# Side-chain changes in a minibinder against LpxI

The starting design was a 67-residue minibinder that set two helices against a largely helical, arginine-rich surface of UDP-2,3-diacylglucosamine diphosphatase LpxI from Pseudomonadota.

Target sequence: MGAEGSSGPVAILAGSGEFPLLLADRLAAAGRETRILAFRGFASRAVRARADASVGLLDAKGTLSWLERCGPDCVTLAGGLRRPDPGALLDAYSALRSRAELRAILARGDDNLLRAAIGLLEERGFRLVGLTDLAPELLAPAGALGTRVPDEASLGSVRIGMELLRKLSSFDVGQAAVLAGDRVLAIEGPEGTDRMLARARALRRRGFLRRPERGGVLVKAPKEGQDLRVDLPAIGPRTMVNAARAGLSGVAVASGLSVVLDRAETVRMADRLGLFLFGAAGRGT

Starting binder sequence: MSEEAQILLSYLKDAIDNALDGDDEEDDRMVEAYVELILFINEDDGDEAGYRQIRRMRRRFRRAKAR

The predicted pose of the binder on its target:
């Protein structure tokens, strides 16, 4: 399972957040050698301290040259590439400059360019793999992960939310929505899940809803037809905190298709905050 | 402000809203990082009005966190 039967290192092309290092640690614990390439303006300082090299996000030549030297068994993308990390940007800008590089990073990479870069890697013989092959145990299982189970109303909301996300798959929107009953309170845009949850909280605090509504659910799922090797939805302990702050009853994710960052801590946080955390399998649960 | 600074300003506003909703030091650190980056850009561009605006935003944020 995962990285077994491999003859070279796993090359991790690292964006923002903690996931690149979590993945590297998991693979190392499973006996896999890893090599890390950090994308400037995205990869955190912690990632950069452990990285074997750094390149600009759209520096195809630098990326390919490094991969040729690395000789990896497979290549994976880990971490966020939609918004740059401000600390990483500050370090890159203050140390070097270029206004052109800064502008390119802030453009957040064109989806067409990212797809073309992935295609180029595959044309050069690199095997691009996703988390479903490398470390499927980091993906959400089906059913309740903590002690709370969603009630029938919450399951109804989960079902509606999953269908909404499926129907939105052809549009350039995010991978998450917040529902209370059958009412959609928020749909994730480019701002990400945490900021969407903050908007839902603000909506309640400002009184745009009839008296503060209690309950509701966060749903996350990949788009229908999405390349599962990249950009799988993720949740973690911070997601639980932000869901609780938004007054929700729980969080539901597509089972087997969603990353649970630090599962033990995420489940512990859900239990402490009184939230369900639920892996919805196939249709409607 | 330059185009770059305007993009980062929108990110800073989001980061401030997120940080004011809790007491996570990582959220506070992100606000400070955005502030430093925008200050650096505005100073490099000689945009004194933009520089002062961002310093005022930082003071407001720090006051709100201090309670």
């Amino acid at each position: 399972m995962g990285a077994e039967g491999s003859s070279g290192p796993v090359a991790i092309l690292a964006g923002s957040g903690e996931f690149p290092l979590l993945l590297a640690d998991r693979l190392a614990a499973a006996g896999r050698e890893t090599r890390i390439l950090a994308f400037r303006g995205f990869a955190s300082r912690a990632v950069r301290a452990r990285a074997d090299a750094s390149v600009g996000l759209l520096d195809a030549k630098g990326t390919l040259s490094w991969l040729e030297r690395c000789g990896p068994d497979c290549v994976t993308l880990a971490g966020g590439l939609r918004r740059p990390d401000p600390g990483a940007l500050l370090d890159a800008y203050s140390a070097l400059r270029s206004r052109a590089e800064l502008r390119a990073i802030l453009a957040r990479g064109d989806d067409n360019l990212l797809r073309a870069a992935i295609g180029l890697l595959e044309e050069r013989g690199f095997r691009l793999v996703g988390l479903t092959d490398l470390a499927p145990e980091l993906l959400a299982p089906a059913g309740a992960l903590g002690t709370r189970v969603p009630d029938e109303a919450s399951l109804g909301s989960v079902r509606i939310g999953m269908e909404l996300l499926r129907k939105l798959s052809s549009f350039d929107v995010g991978q998450a929505a917040v529902l209370a009953g059958d009412r959609v309170l928020a749909i994730e845009g480019p701002e990400g899940t945490d900021r969407m949850l903050a908007r839902a909280r603000a909506l309640r605090r400002r009184g745009f809803l009839r008296r503060p509504e209690r309950g509701g659910v966060l749903v996350k799922a990949p788009k229908e037809g999405q390349d599962l090797r990249v950009d799988l939805p993720a949740i973690g302990p911070r997601t639980m905190v932000n869901a609780a702050r938004a007054g929700l009853s729980g969080v539901a994710v597509a089972s087997g298709l969603s990353v649970v960052l630090d599962r033990a801590e995420t489940v512990r946080m859900a239990d402490r905050l009184g939230l369900f955390l639920f892996g919805a399998a196939g249709r409607g649960t | 402000m330059s185009e770059e600074a305007q993009i980062l300003l929108s990110y800073l506003k989001d980061a401030i809203d997120n940080a004011l909703d809790g007491d996570d030091e990582e959220d506070d650190r992100m606000v400070e990082a955005y502030v430093e980056l925008i200050l650096f850009i505005n100073e490099d561009d000689g945009d004194e009005a933009g520089y002062r605006q961002i310093r005022r935003m930082r003071r407001r944020f720090r006051r709100a966190k201090a309670r």

The binder's first helix rested Ile7 and Leu8 on target Leu106, while its second lay along target Pro86, Leu89, Leu90 and Tyr93. Around this nonpolar patch, acidic binder residues formed salt bridges with target arginines.

All structures and effects on binding came from a structure prediction model, so they are plausible estimates and not measurements. Each variant was made from, and compared with, the best design so far, called the template.

1. Tyrosine was put in place of Asp24, a binder loop residue that only grazed target Arg238. Computed binding went up sharply, and the variant became the template. Tyr24 lay against Arg238, suggesting that a broad ring gave the long arginine side chain a better resting surface than a short carboxylate did.

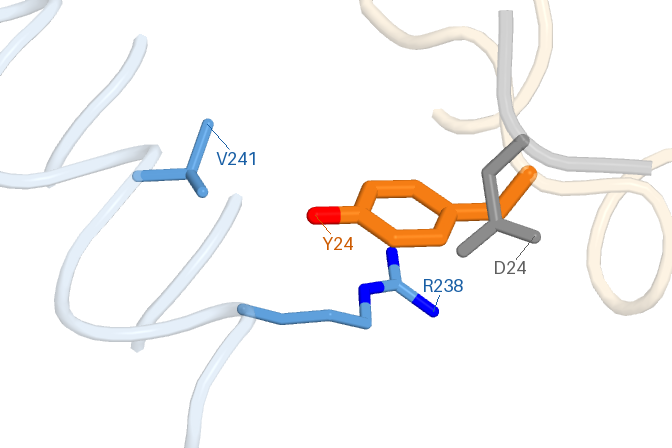
Tyrosine (orange) in place of binder Asp24 (gray), with target Arg238 and Val241 (blue). Dashes in these pictures mark polar contacts in a single prediction; the text follows the consensus of the predictions, so the two can differ.

2. Valine took the place of Asp44, which sat in the second helix, hydrogen-bonded to target Tyr93 and formed a salt bridge with target Arg97. The variant was predicted to bind far worse and was set aside. Val44 made no lasting target contact, and binder Leu37 lost its packing against Tyr93. The likely cause was that valine could supply neither polar interaction.

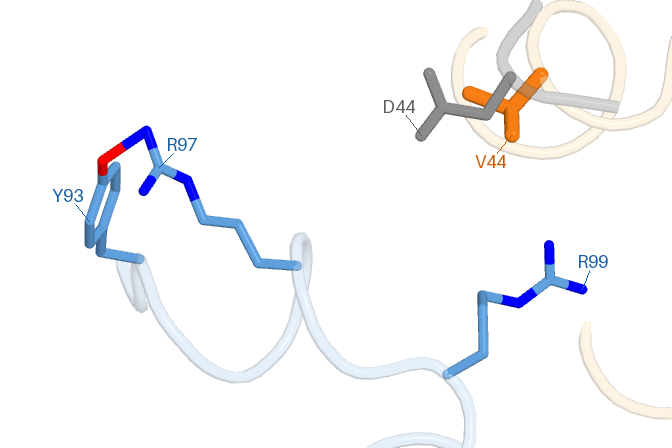
Valine in place of binder Asp44, with target Tyr93, Arg97 and Arg99.

3. This variant had proline in place of Glu4 and histidine in place of Ala33. In the first helix, Glu4 had lain against target Arg99, Leu102, Arg103 and Leu106, pairing its charge with Arg103; in the second, Ala33 had touched target Pro86. Computed binding went down steeply, and the template was retained. Pro4 reached only Leu102, while His33 met target Pro86 and Gly87. The lost salt bridge, proline's effect on the helix or histidine's bulk could each have contributed, but the changes were not tested separately.

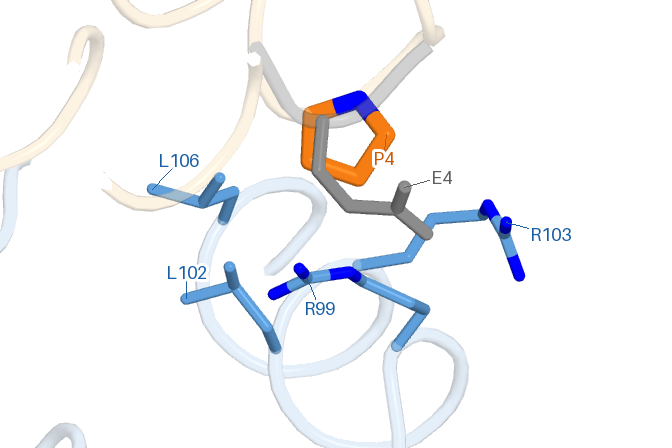
Proline in place of binder Glu4, with target Arg99, Leu102, Arg103 and Leu106.

4. Aspartate was put in place of Asp18, or rather of its amide counterpart Asn18, the first-helix residue that brushed target Asp194, Arg195 and Arg238. The variant was predicted to bind much worse and was dropped. It could not be placed reliably on the target, so its contacts offered no explanation. Repulsion between the new charge and target Asp194 was one possibility.

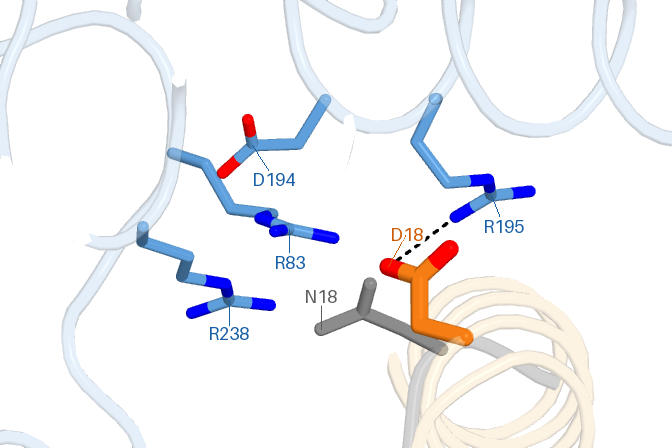
Aspartate in place of binder Asn18, with target Arg83, Asp194, Arg195 and Arg238.

5. Methionine in place of Tyr11, in the first helix, was combined with glutamate in place of Met30, in the second. Tyr11 had rested on target Arg83, and Met30 on target Pro86. Computed binding went up, and both changes entered the template. Met11 packed against target Leu106, while Glu30 stayed on Pro86. A flexible nonpolar chain may have suited the leucine, although neither change could be credited alone.

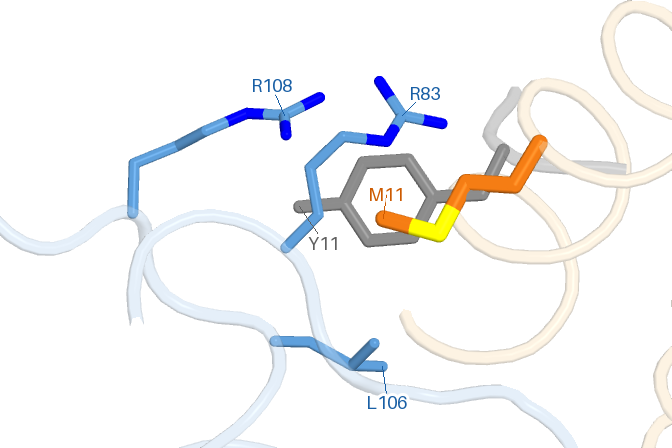
Methionine in place of binder Tyr11, with target Arg83, Leu106 and Arg108.

6. Tryptophan took the place of Asp17, which made glancing contact with target Arg195 from the first helix. The variant was predicted to bind worse and was not kept. Trp17 found no consistent partner, so the change probably gave up a favorable charge near the arginine without gaining any packing.

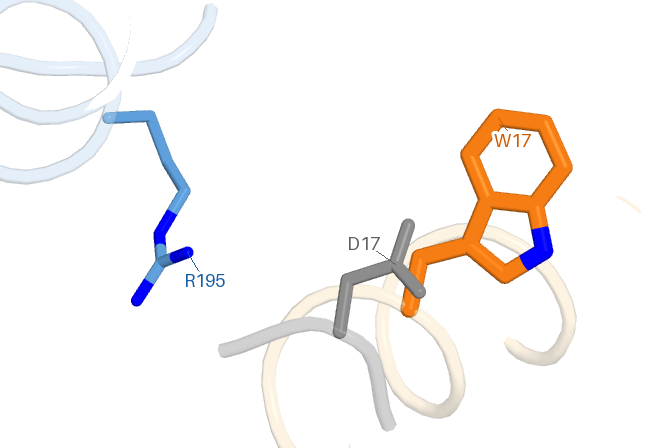
Tryptophan in place of binder Asp17, with target Arg195.

7. Tyrosine was put in place of Glu30, which lay against target Pro86. Computed binding went down, and Glu30 stayed. Tyr30 still touched Pro86, and binder Tyr24 gained contact with target Asp194, but binder Asp27 lost its salt bridge to target Arg238. The larger ring may have shifted the binder at the expense of that pairing.

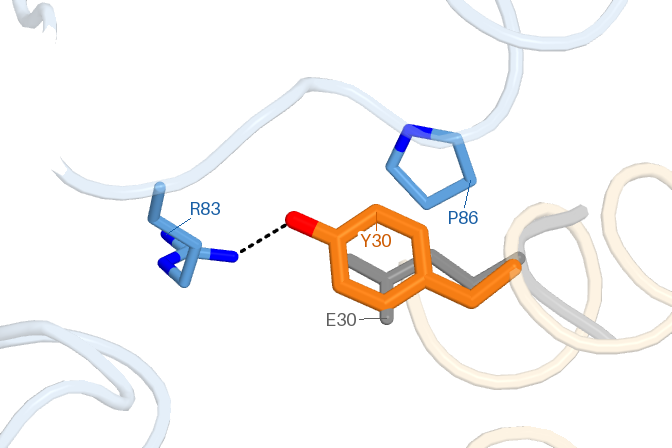
Tyrosine in place of binder Glu30, with target Arg83 and Pro86 and the template laid onto the variant's pose.

8. Alanine went in place of Leu37, which packed from the second helix against target Leu89, Leu90 and Tyr93. Computed binding was about the same, and the template stood. Ala37 only skimmed target Pro86, Leu89 and Leu90. Binder Leu8 gained target Leu89, and binder Met11 moved from target Leu106 to Pro84, while binder Glu30 and Glu36 lost target Pro86 and Leu90, respectively. The interface apparently resettled enough to offset the smaller side chain.

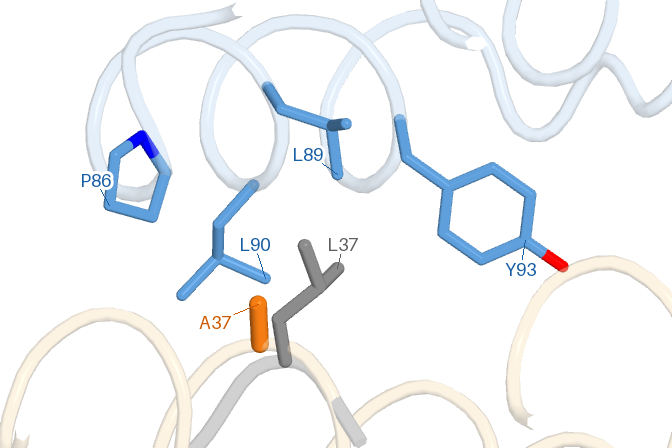
Alanine in place of binder Leu37, with target Pro86, Leu89, Leu90 and Tyr93.

9. This variant had phenylalanine in place of both Leu37 and Asp44. Leu37 had touched target Leu89, Leu90 and Tyr93, and Asp44 had hydrogen-bonded to that tyrosine. The variant was predicted to bind far worse and was discarded. No dependable bound arrangement emerged. Losing Asp44 may have been enough, as in variant 2, though crowding at position 37 could not be excluded.

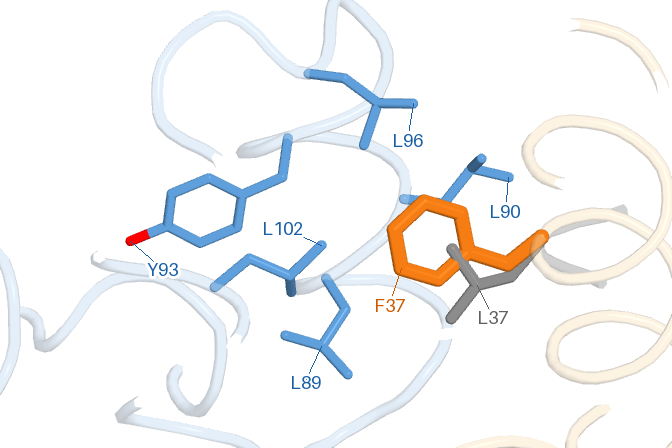
Phenylalanine in place of binder Leu37, with target Leu89, Leu90, Tyr93, Leu96 and Leu102.

10. Glutamate was put in place of Tyr34, a second-helix residue resting on target Pro86. Computed binding went down by a large margin, and the tyrosine was retained. The binder's position became uncertain, leaving no contacts to interpret. A charged group was plausibly a poor substitute for an aromatic face against the nonpolar proline ring.

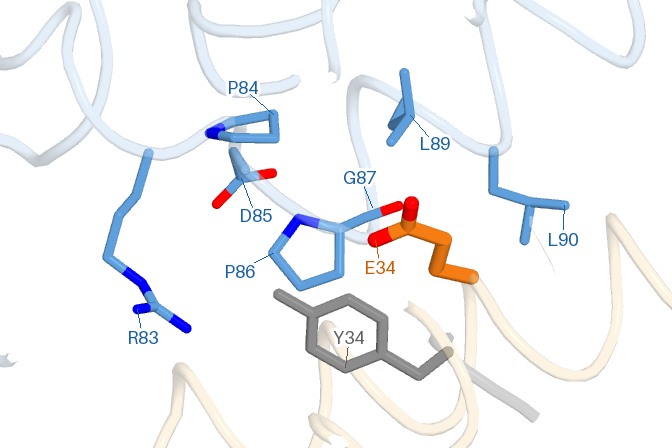
Glutamate in place of binder Tyr34, laid onto the template's pose, with target residues including Pro84, Asp85 and Pro86.

11. Phenylalanine took the place of Met11, which packed against target Leu106. The variant was predicted to bind worse, so methionine remained. Phe11 lay against target Arg108 instead. Like the original tyrosine, it met an arginine, suggesting that rigid rings here reached the leucine less readily than methionine did.

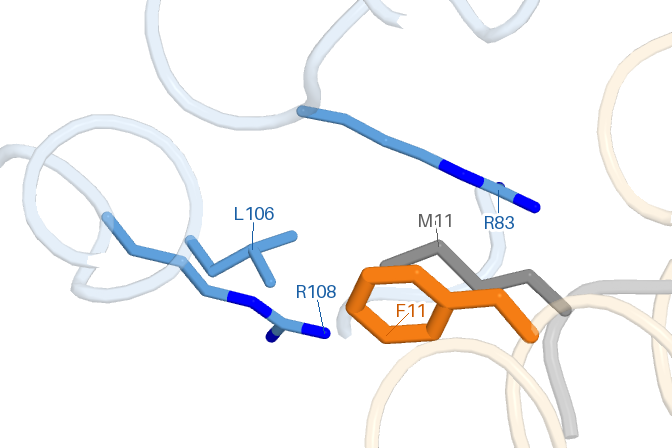
Phenylalanine in place of binder Met11, with target Arg83, Leu106 and Arg108.

12. Alanine went in place of Tyr34, whose ring contacted target Pro86. Computed binding went far down, and the change was rejected. The variant had no trustworthy placement on the target. Since a small neutral residue and glutamate both fared badly, loss of the tyrosine's packing was a likelier explanation than charge alone.

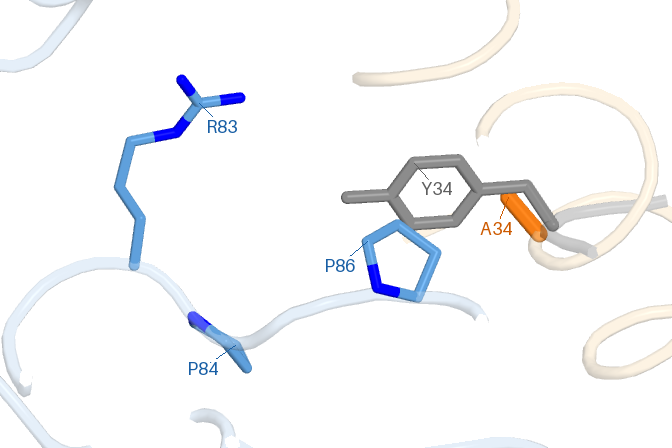
Alanine in place of binder Tyr34, with target Arg83, Pro84 and Pro86.

13. Glutamate was put in place of Asp14, a first-helix residue with no persistent target contact in the template. The variant was predicted to bind about equally well and was not carried forward. Glu14 just reached target Arg195, so the extra length, with the same charge, seemed to add little.

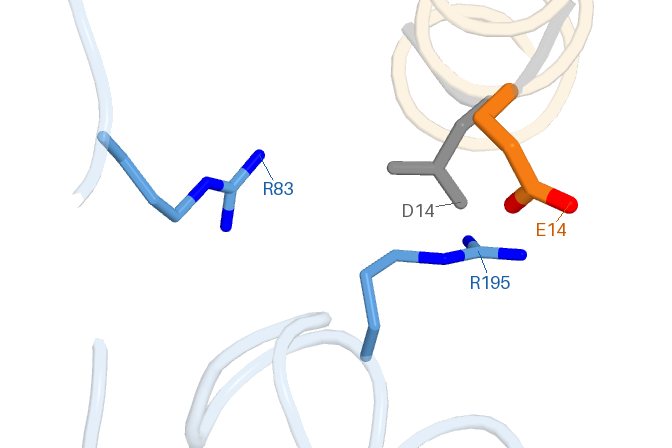
Glutamate in place of binder Asp14, with target Arg83 and Arg195.

14. Glutamate took the place of Asp21, which, from the first helix, formed a salt bridge with target Arg201 and a backbone hydrogen bond with target Arg245. Computed binding was essentially unchanged, and Asp21 stayed. Glu21 kept the salt bridge but not the hydrogen bond, while binder Asp14 gained a backbone hydrogen bond with target Arg195. The gain and loss may have balanced.

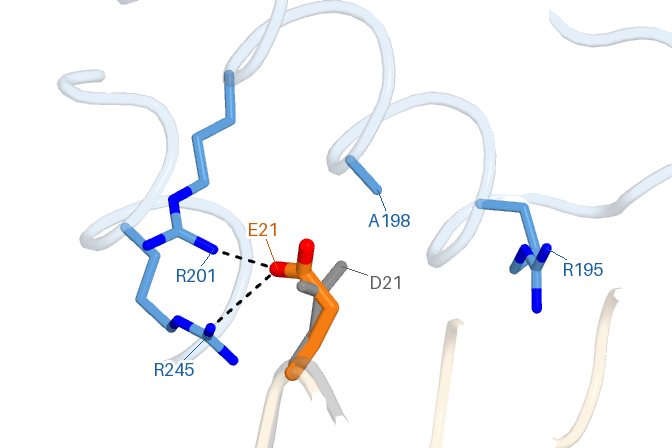
Glutamate in place of binder Asp21, with target Arg195, Ala198, Arg201 and Arg245.

15. Methionine was put in place of Phe40, which sat in the second helix against target Tyr93, Ser94 and Arg97. The variant was predicted to bind better and became the template. Met40 touched the same residues, so the contacts did not explain the gain, though a flexible chain may have fitted them more closely.

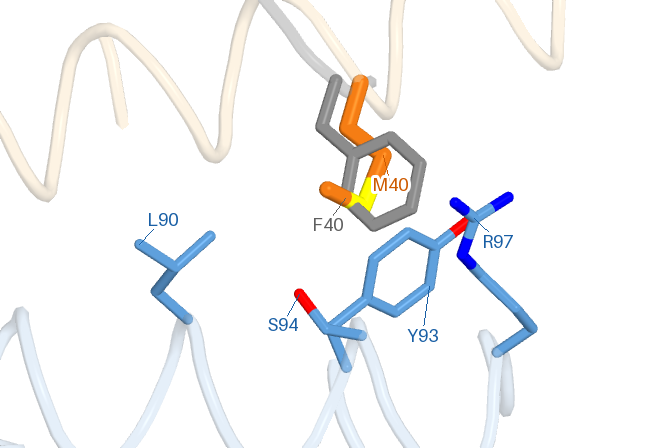
Methionine in place of binder Phe40, with target Leu90, Tyr93, Ser94 and Arg97.

The best design overall was variant 15, which carried Met11, Tyr24, Glu30 and Met40. It was predicted to bind far better than the starting design, and its interface was modelled with confidence.

Final binder sequence: MSEEAQILLSMLKDAIDNALDGDYEEDDREVEAYVELILMINEDDGDEAGYRQIRRMRRRFRRAKAR

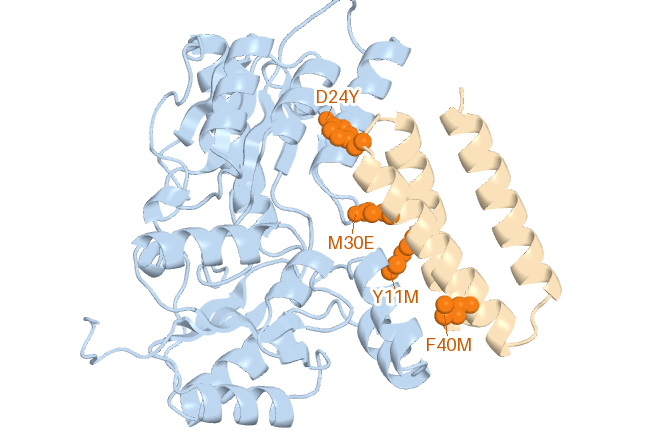
The final complex, with the target pale blue, the binder pale orange and the side chains that differ from the start as orange spheres.

The predictions favored a nonpolar center bordered by acidic residues. On the binder, they favored tyrosine at 34 against target Pro86, tyrosine at 24 against target Arg238, and methionine over phenylalanine at 11 and 40, facing target Leu106 and Tyr93, respectively. They also favored aspartate at 44, for target Tyr93 and Arg97, and at 17, near target Arg195. Binder Glu4, Asp21, Asp27 and Asp45 supplied further salt bridges in the best design. Either acid served at 14 and 21, and alanine was tolerated at 37.

The changes to avoid, by the same predictions, were glutamate or alanine at 34, a nonpolar residue at 44, aspartate at 18, tryptophan at 17, tyrosine at 30, and proline at 4 combined with histidine at 33.